# Fitting an antibody Fv to a bacterial thioredoxin family protein

The target is a bacterial protein of the thioredoxin family, and the sequence used here may be just one domain of it. The site spans a proline-rich loop, the helix that follows, a loop rich in glycine and serine, and a neighboring patch of hydrophobic and basic residues.

Target sequence: MNKNKLRIELLLASPPTGKCQKLLNMVESIKDEVDRDVKLDVYFAGSSNTKTPSEGYKKAVRSKRIRIPASFVNGEKFSEKKIPKKEDFINKISQY

Starting Fv: VH: QVQLVQSGAEVKKPGSSVKVSCKASGGTFSDLTISWVRQAPGQGLEWMGGISVYFDGANYAQKFQGRVTITADESSAYMELSSLRSEDTAVYYCATIYDSQDHPTIAYWGQGTLVTVSS VL: DIQMTQSPSTLSASVGDRVTITCRASQNIYKSLAWYQQKPGKAPNLLIYKASKLQTGVPSRFSGSGSGTEFTLTISSLQPDDLATYYCQQSFDGFTFGQGTKVEVK

Co-folded model of the target and the binder:
Amino acid sequence: MNKNKLRIELLLASPPTGKCQKLLNMVESIKDEVDRDVKLDVYFAGSSNTKTPSEGYKKAVRSKRIRIPASFVNGEKFSEKKIPKKEDFINKISQY
Amino acid sequence: QVQLVQSGAEVKKPGSSVKVSCKASGGTFSDLTISWVRQAPGQGLEWMGGISVYFDGANYAQKFQGRVTITADESSAYMELSSLRSEDTAVYYCATIYDSQDHPTIAYWGQGTLVTVSS
Amino acid sequence: DIQMTQSPSTLSASVGDRVTITCRASQNIYKSLAWYQQKPGKAPNLLIYKASKLQTGVPSRFSGSGSGTEFTLTISSLQPDDLATYYCQQSFDGFTFGQGTKVEVK
């Protein structure tokens, strides 16, 4: 299938905070810059939606220890609480 | 399919506290974020805060920080407002957050609870 | 906190008129703005999300525009059923409502 496909998942507060918006804006910028088919799934804590989370996302949320905002790349948790540097996020993406 | 039913109207004296309940049915309560919004007579809507039930995490608007406490149990959320004043007379709503295409919106409102603060 | 300022506070118009309500944010909120309609004695209902997206079931005479700090709700042809108060609400950092615009139909 599409081997260039990349999934990014973000877990944000409800309502989001400025920190959440900073992370979302960074990821949307990355999505526009990389030559990849990026699927971005945004989850607002405790909101209704129809999306199907990755197994890694579900495991992290089920632990009750994940700190918001959080990011996942292809189901692997990449960041929580602190907003990563954009270059570090791009470097993480390149590993897939 | 979530339905929110709030506790009944209350009359309170200045300086007291009020605790309004919000019971959820028709869904999985632990998956919800419950927001609290009030509206004084003839006035606009004012977001007070909310709680993400599963994470047991409450957030408060700056105006209400220190006077409001939002909690939840198995099937209900609660909003307690302390040190009541006459300007706290309002209808108090609970509501859920809905994800409108990656935009969090306030949806599925309870019926409202009138709290009257008078001497 | 992000402040939301609506104008006008009250508006009276005839059936068929084009009605415009404006909302200004104290800082850039991009398109993180919703419009709600509240009829007397009822809880608010969502009309518009993402500044310009029409909620399912909302009549097409309602439209929203704007981004950044300036936003507009337009009713292209006012109907008697549009008697209500309208609120903008930002969701960029917390939730903040505008003070509301009461629309009266002549």

Residues are numbered sequentially along each chain, not by an antibody scheme. Antibody residues carry a VH or VL label, and unlabeled residues belong to the target. All structures here are models, and every effect on binding is a prediction drawn from them. Each trial is compared with the working design, the best one so far.

## CDR-H2 and CDR-L3

Trial 1 changes VH Phe55 to Ile and VH Ile97 to Tyr, and it scores far below the starting design. The original phenylalanine rests on Ala45 and the isoleucine on Ser14. The variant cannot be docked with confidence, so its contacts are unknown. Losing a flat ring or crowding Ser14 could each be responsible.

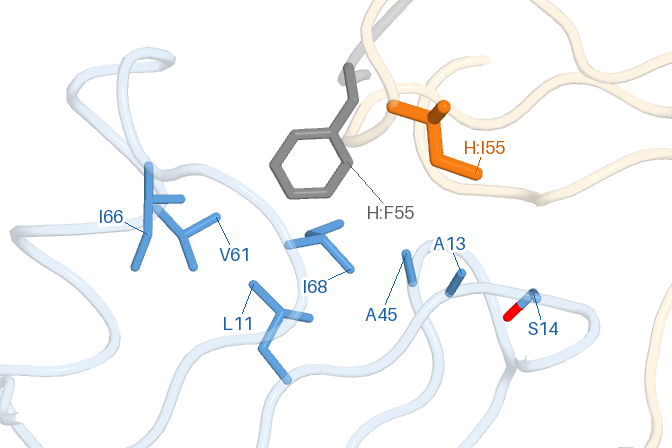
VH Phe55 to Ile near Leu11, Ala45 and Ile68, overlaid on the earlier pose, with the old side chain gray, the new one orange and the target blue. In every panel, a dashed line is a polar contact in that particular model; the text follows the consensus of the predictions, so the two can differ.

Trial 2 pairs VH Phe55 to Asp with VL Ser91 to Met. Predicted binding is much weaker, again without a reliable pose. Aspartate would put a charge against nonpolar Ala45, while methionine adds bulk where the serine only grazes Pro16 and Gln21.

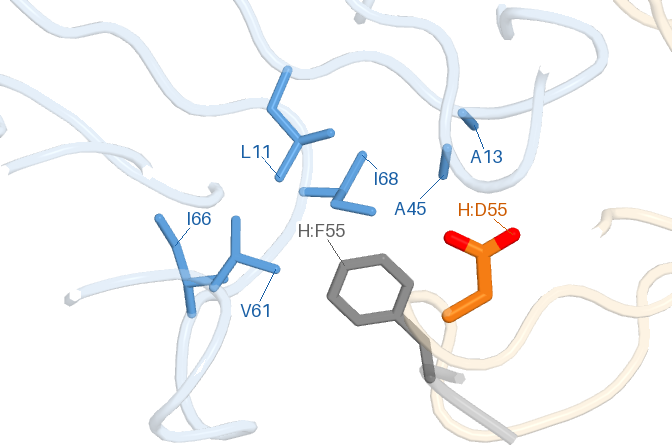
VH Phe55 to Asp, overlaid on the earlier pose near Leu11, Ala45 and Ile68.

In trial 3, VL Phe95 to Trp underperforms in silico. Both rings lie against Pro15, a typical aromatic-proline pairing. Tryptophan finds no additional partner, which suggests that phenylalanine already fills the space.

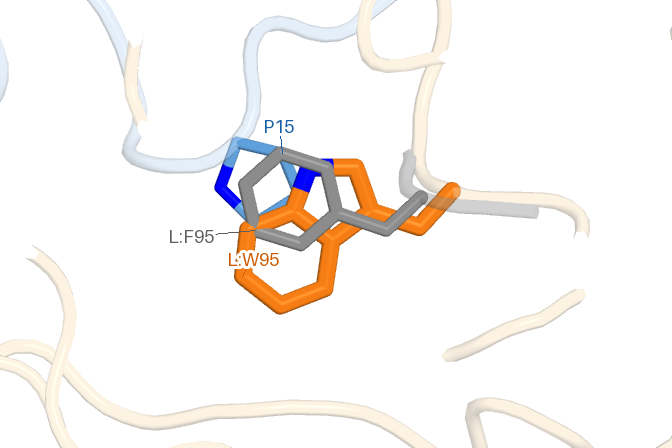
VL Phe95 to Trp beside Pro15.

## CDR-H3 and the rim of the site

Trial 4, VH Asp99 to Gly, comes out about level in the prediction and is not kept. Aspartate leans on Phe44, whereas glycine just brushes Gly46. This side chain seems to contribute little in the starting design.

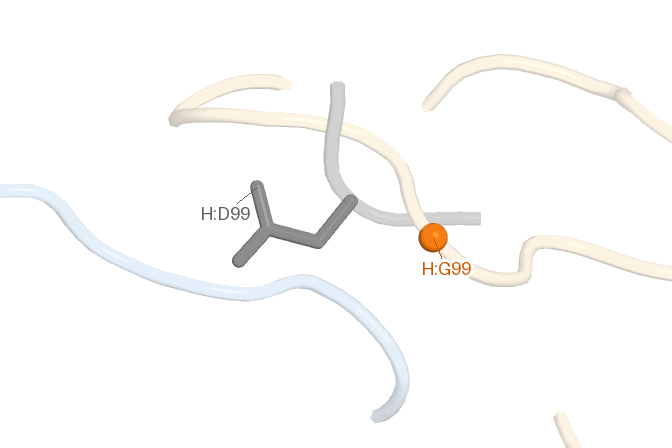
VH Asp99 to Gly, with the old binder overlaid on the new pose.

With VH Tyr54 to Ile and VL Asp93 to Met, trial 5 scores below the working design. The tyrosine packs against Val61 and Lys64 and hydrogen-bonds to the Arg62 backbone, while isoleucine keeps only Lys64. VL position 93 trades Thr17 for Gln21. Reduced coverage of Val61 is a plausible cost, though neither mutation is tested alone.

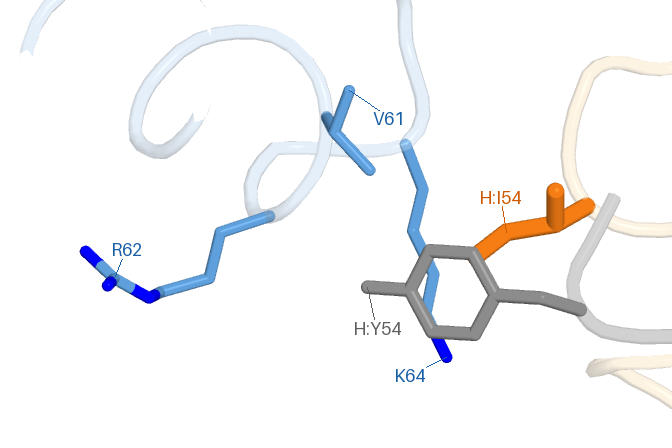
VH Tyr54 to Ile beside Val61, Arg62 and Lys64.

VL Ser32 to Asn comes out behind in the prediction in trial 6. Serine has a glancing contact with Gln21, and asparagine holds no consistent contact at all. So small a difference does not readily explain the result.

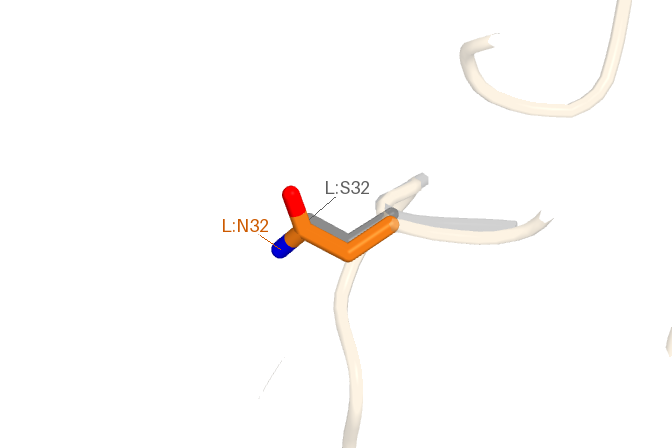
VL Ser32 to Asn, with the old binder overlaid on the new pose.

Trial 7 combines VH Asp99 to Tyr with VL Tyr30 to Val, and predicted binding is weaker. The new tyrosine contacts Ser14, Phe44 and Ser47, with a hydrogen bond to Ser14. However, VH Pro104 loses Phe44, and the valine gives up the faint contact that VL Tyr30 has with Asn25. The added ring may win its contacts at a neighbor's expense.

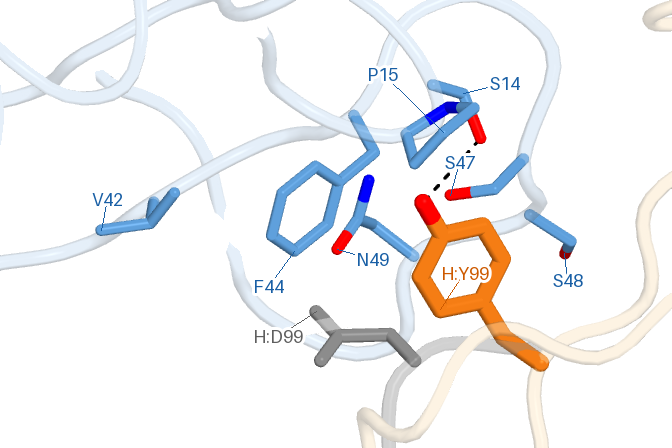
VH Asp99 to Tyr among Ser14, Phe44 and Ser47.

## CDR-H2 and its nonpolar patch

Trial 8 makes VH Phe55 to Ile together with VH Asp102 to Ile and underperforms badly in silico. No dependable pose emerges. The pair removes both the ring on Ala45 and the salt bridge from VH Asp102 to Lys51, which isoleucine cannot form.

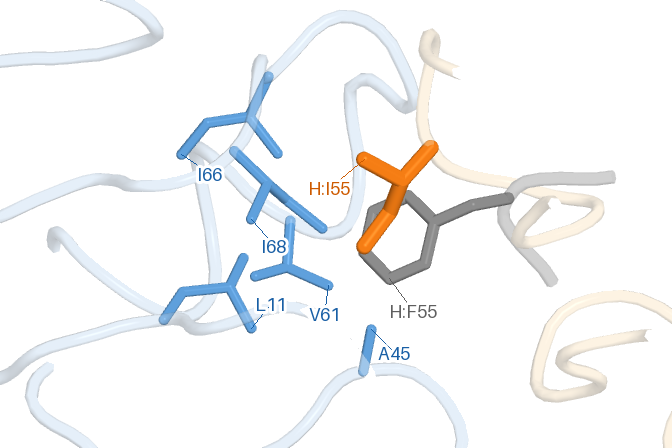
VH Phe55 to Ile near Ala45, Val61 and Ile66.

In trial 9, VH Phe55 to Ala with VL Ser91 to Arg scores far below the working design, and its placement is also uncertain. Alanine offers Ala45 little surface, and arginine brings length and charge near Pro16 and Gln21. Every replacement of VH Phe55 so far accompanies a large drop. That points to a need for the ring, although a second mutation is always present.

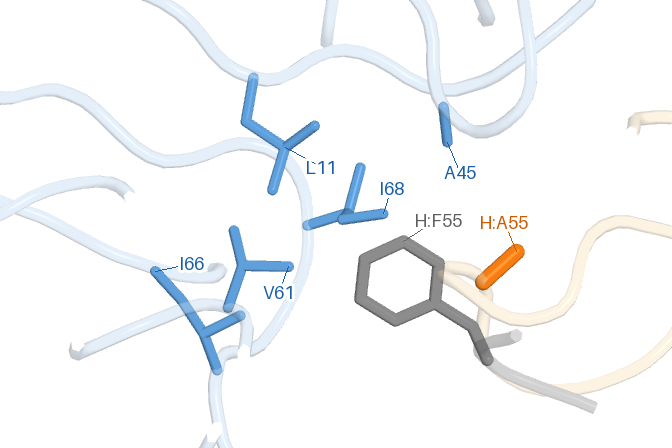
VH Phe55 to Ala, overlaid on the earlier pose near Leu11, Ala45 and Ile68.

Trial 10 brings VH Tyr54 to Phe and VL Tyr30 to Gln. Predicted binding is stronger, and both mutations enter the working design. Phenylalanine gives up the hydrogen bond to Arg62 but still covers Val61 and Lys64, where isoleucine reached only the lysine. The ring therefore seems to matter more than the hydroxyl. Glutamine turns a marginal contact with Asn25 into a hydrogen bond, a natural match between two amides. Either change could carry the gain.

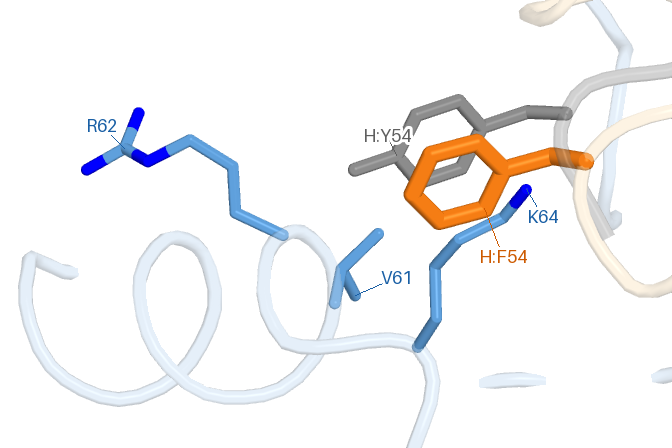
VH Tyr54 to Phe beside Val61, Arg62 and Lys64.

## Around the glycine-serine loop

For trial 11, VH Ser52 to Arg and VH His103 to Tyr come out far behind in the prediction. Arginine presses on Ala45, which serine only skims, and tyrosine stays as loosely associated with Phe44 as histidine. Meanwhile VH Thr33 loses its packing on Ser14, and VH Ile97 loses a contact it has with Ser47 in the working design. The extra bulk may unseat these neighbors.

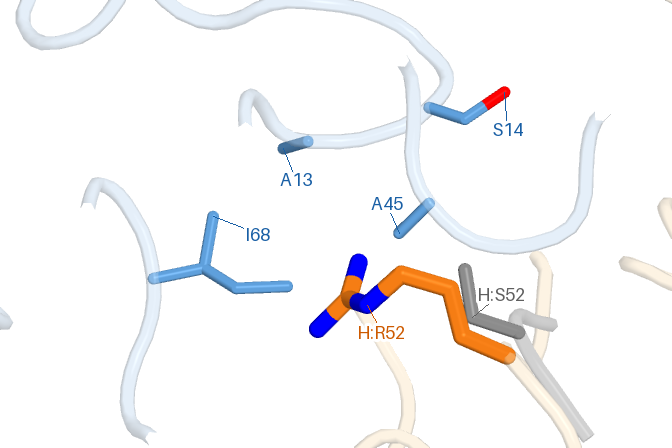
VH Ser52 to Arg near Ser14, Ala45 and Ile68.

VH Asp99 to Phe, alone in trial 12, scores far below the working design. In that design's model, the aspartate packs against Phe44 and Asn49, shares a backbone hydrogen bond with Ser48 and forms a salt bridge with Lys51. Phenylalanine contacts Ser14, Phe44, Gly46 and Ser47 but makes neither polar link. VH Thr33 also loses its backbone bond to Gly46, and VH Ile97 loses Ser47. Since glycine was tolerated earlier and both aromatic variants disturb neighbors, bulk is a likelier problem than lost charge alone.

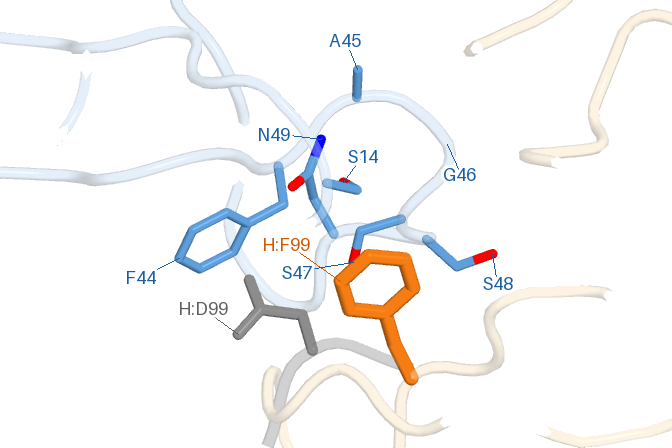
VH Asp99 to Phe among Ser14, Phe44, Gly46 and Ser47.

## The proline loop and adjoining helix

Trial 13 introduces VL Phe92 to Tyr and VL Gly94 to Leu. It outperforms the working design in silico, and both are carried forward. Tyrosine keeps the packing on Gln21 and adds a hydrogen bond to Asn25. Leucine preserves the backbone bond to Pro16 while laying a side chain over Pro15 and Thr17. Together these additions appear to outweigh two lost contacts, VH Ile97 with Ser47 and VH Asp99 with Phe44.

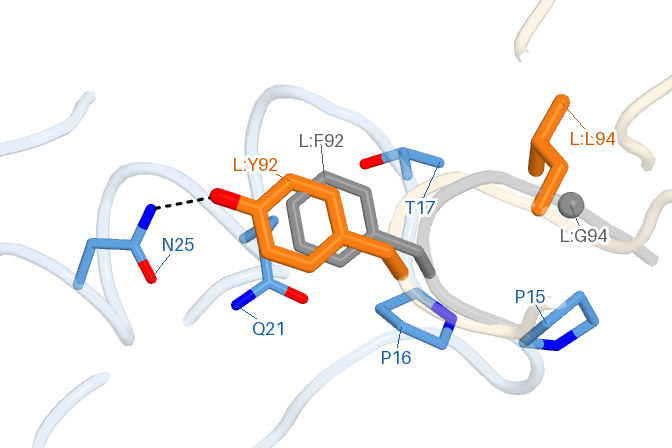
VL Phe92 to Tyr and VL Gly94 to Leu along Pro15, Pro16, Thr17, Gln21 and Asn25.

Predicted binding is much weaker in trial 14, where the only mutation is VH Pro104 to Val. Proline sits against Phe44, and the valine variant has no trustworthy pose. Valine is similarly small and nonpolar, so the important property may be proline's restraint on the shape of CDR-H3.

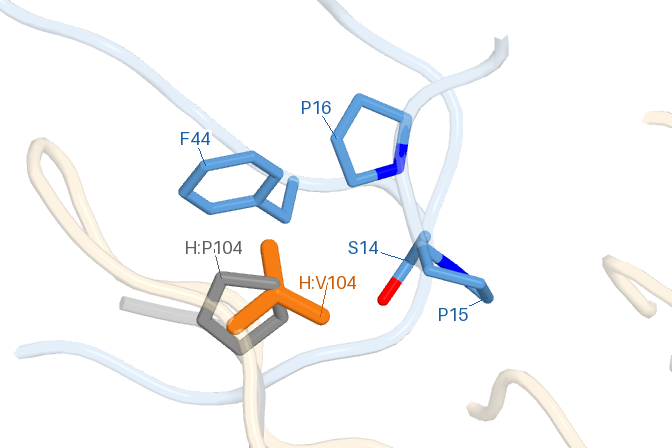
VH Pro104 to Val, overlaid on the earlier pose near Pro15, Pro16 and Phe44.

Trial 15, VH Thr33 to Met with VL Phe95 to Val, falls far behind in the prediction. The threonine nestles against Ser14 and Gly46 and hydrogen-bonds to the backbones of Ala45 and Gly46, while the phenylalanine covers Pro15. The variant cannot be placed reliably. Methionine lacks a hydroxyl and valine lacks a ring, so either could account for the drop.

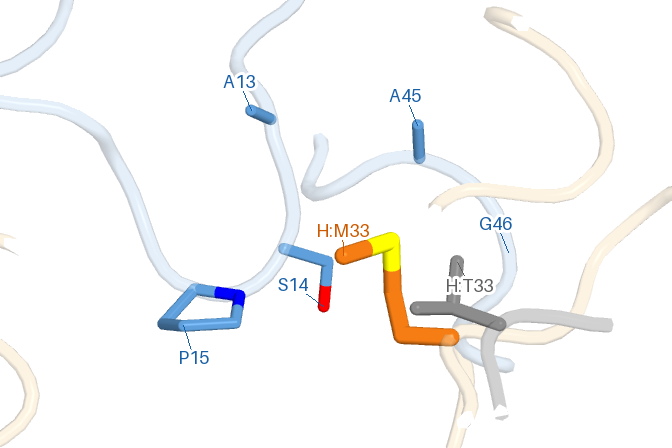
VH Thr33 to Met, overlaid on the earlier pose near Ser14, Ala45 and Gly46.

## Contacts with Asn25 and Ser47

In trial 16, VH Tyr98 to Arg and the reversion of VL Tyr92 to Phe score below the working design. VH position 98 stays peripheral, going from light contact with Ser47 and Ser48 to Ser47 alone. Phenylalanine retains Gln21 but cannot hydrogen-bond to Asn25. This fits a useful role for the VL Tyr92 hydroxyl, though the arginine may share the blame.

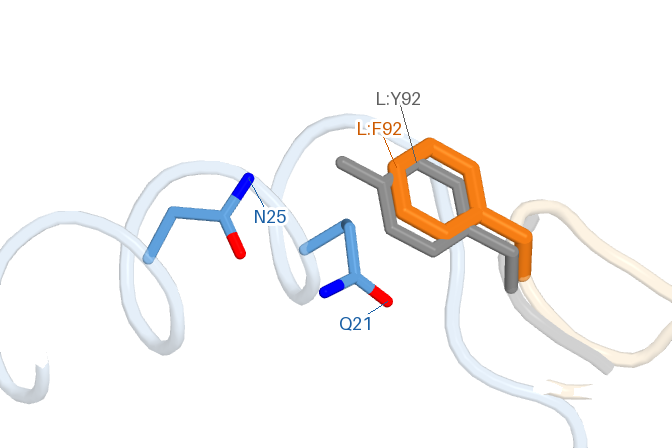
VL Tyr92 to Phe beside Gln21 and Asn25.

Trial 17 shortens VH Ile97 to Val, which comes out ahead in the prediction and is kept. Valine still packs on Ser14, and its backbone now hydrogen-bonds to Ser47. VH Pro104 gains Pro15, while VH Phe55 loses a contact with Ile66. Removing one carbon may let CDR-H3 settle more closely against the target's loops.

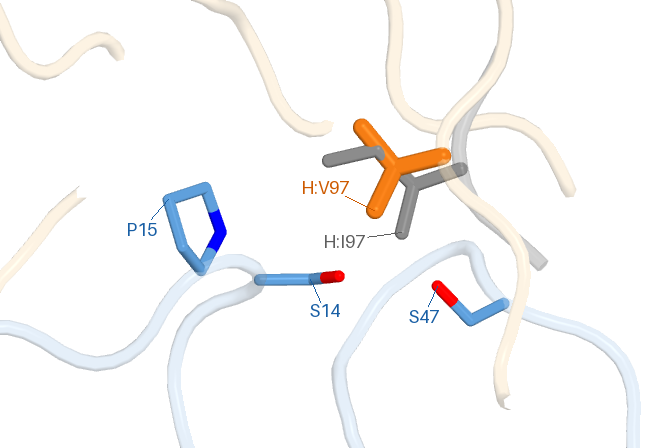
VH Ile97 to Val near Ser14, Pro15 and Ser47.

## What the target wants from a binder

The best design overall comes from trial 17 and carries VH Tyr54 to Phe, VH Ile97 to Val, VL Tyr30 to Gln, VL Phe92 to Tyr and VL Gly94 to Leu. It scores far above the start, and its interface is modeled with confidence.

Final Fv: VH: QVQLVQSGAEVKKPGSSVKVSCKASGGTFSDLTISWVRQAPGQGLEWMGGISVFFDGANYAQKFQGRVTITADESSAYMELSSLRSEDTAVYYCATVYDSQDHPTIAYWGQGTLVTVSS VL: DIQMTQSPSTLSASVGDRVTITCRASQNIQKSLAWYQQKPGKAPNLLIYKASKLQTGVPSRFSGSGSGTEFTLTISSLQPDDLATYYCQQSYDLFTFGQGTKVEVK

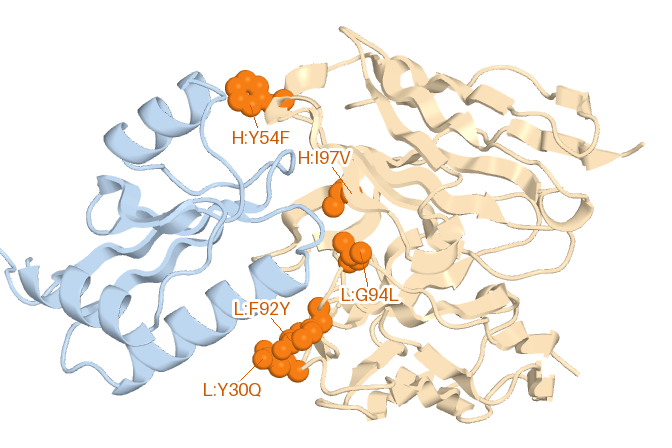
The final complex, with the target pale blue, the Fv pale orange and side chains that differ from the start as orange spheres.

The predictions favor aromatic rings on the nonpolar surfaces: VH Phe54 on Val61 and Lys64, VH Phe55 on Leu11, Ala45 and Ile68, and VL Phe95 with VH Trp47 on Pro15. Beside them, VL Leu94 covers Thr17 and keeps a backbone bond to Pro16. On the helix they favor hydrogen-bonding side chains, with VL Gln30 and VL Tyr92 meeting Asn25 and VL Asp93 reaching the Gly18 backbone.

Between Ser14 and the glycine-serine loop, the preference is for compact residues: VH Thr33, VH Val97 and a small side chain at VH position 99. VH Pro104 belongs against Phe44, and VH Asp102 supplies a negative charge for Lys51.

The predictions argue against an aromatic at VH position 99, valine at VH position 104, tryptophan at VL position 95 and asparagine at VL position 32. On the weaker evidence of paired mutations, they also discourage removing the rings at VH positions 54 and 55 or putting long side chains at VH positions 33 and 52 or VL position 91.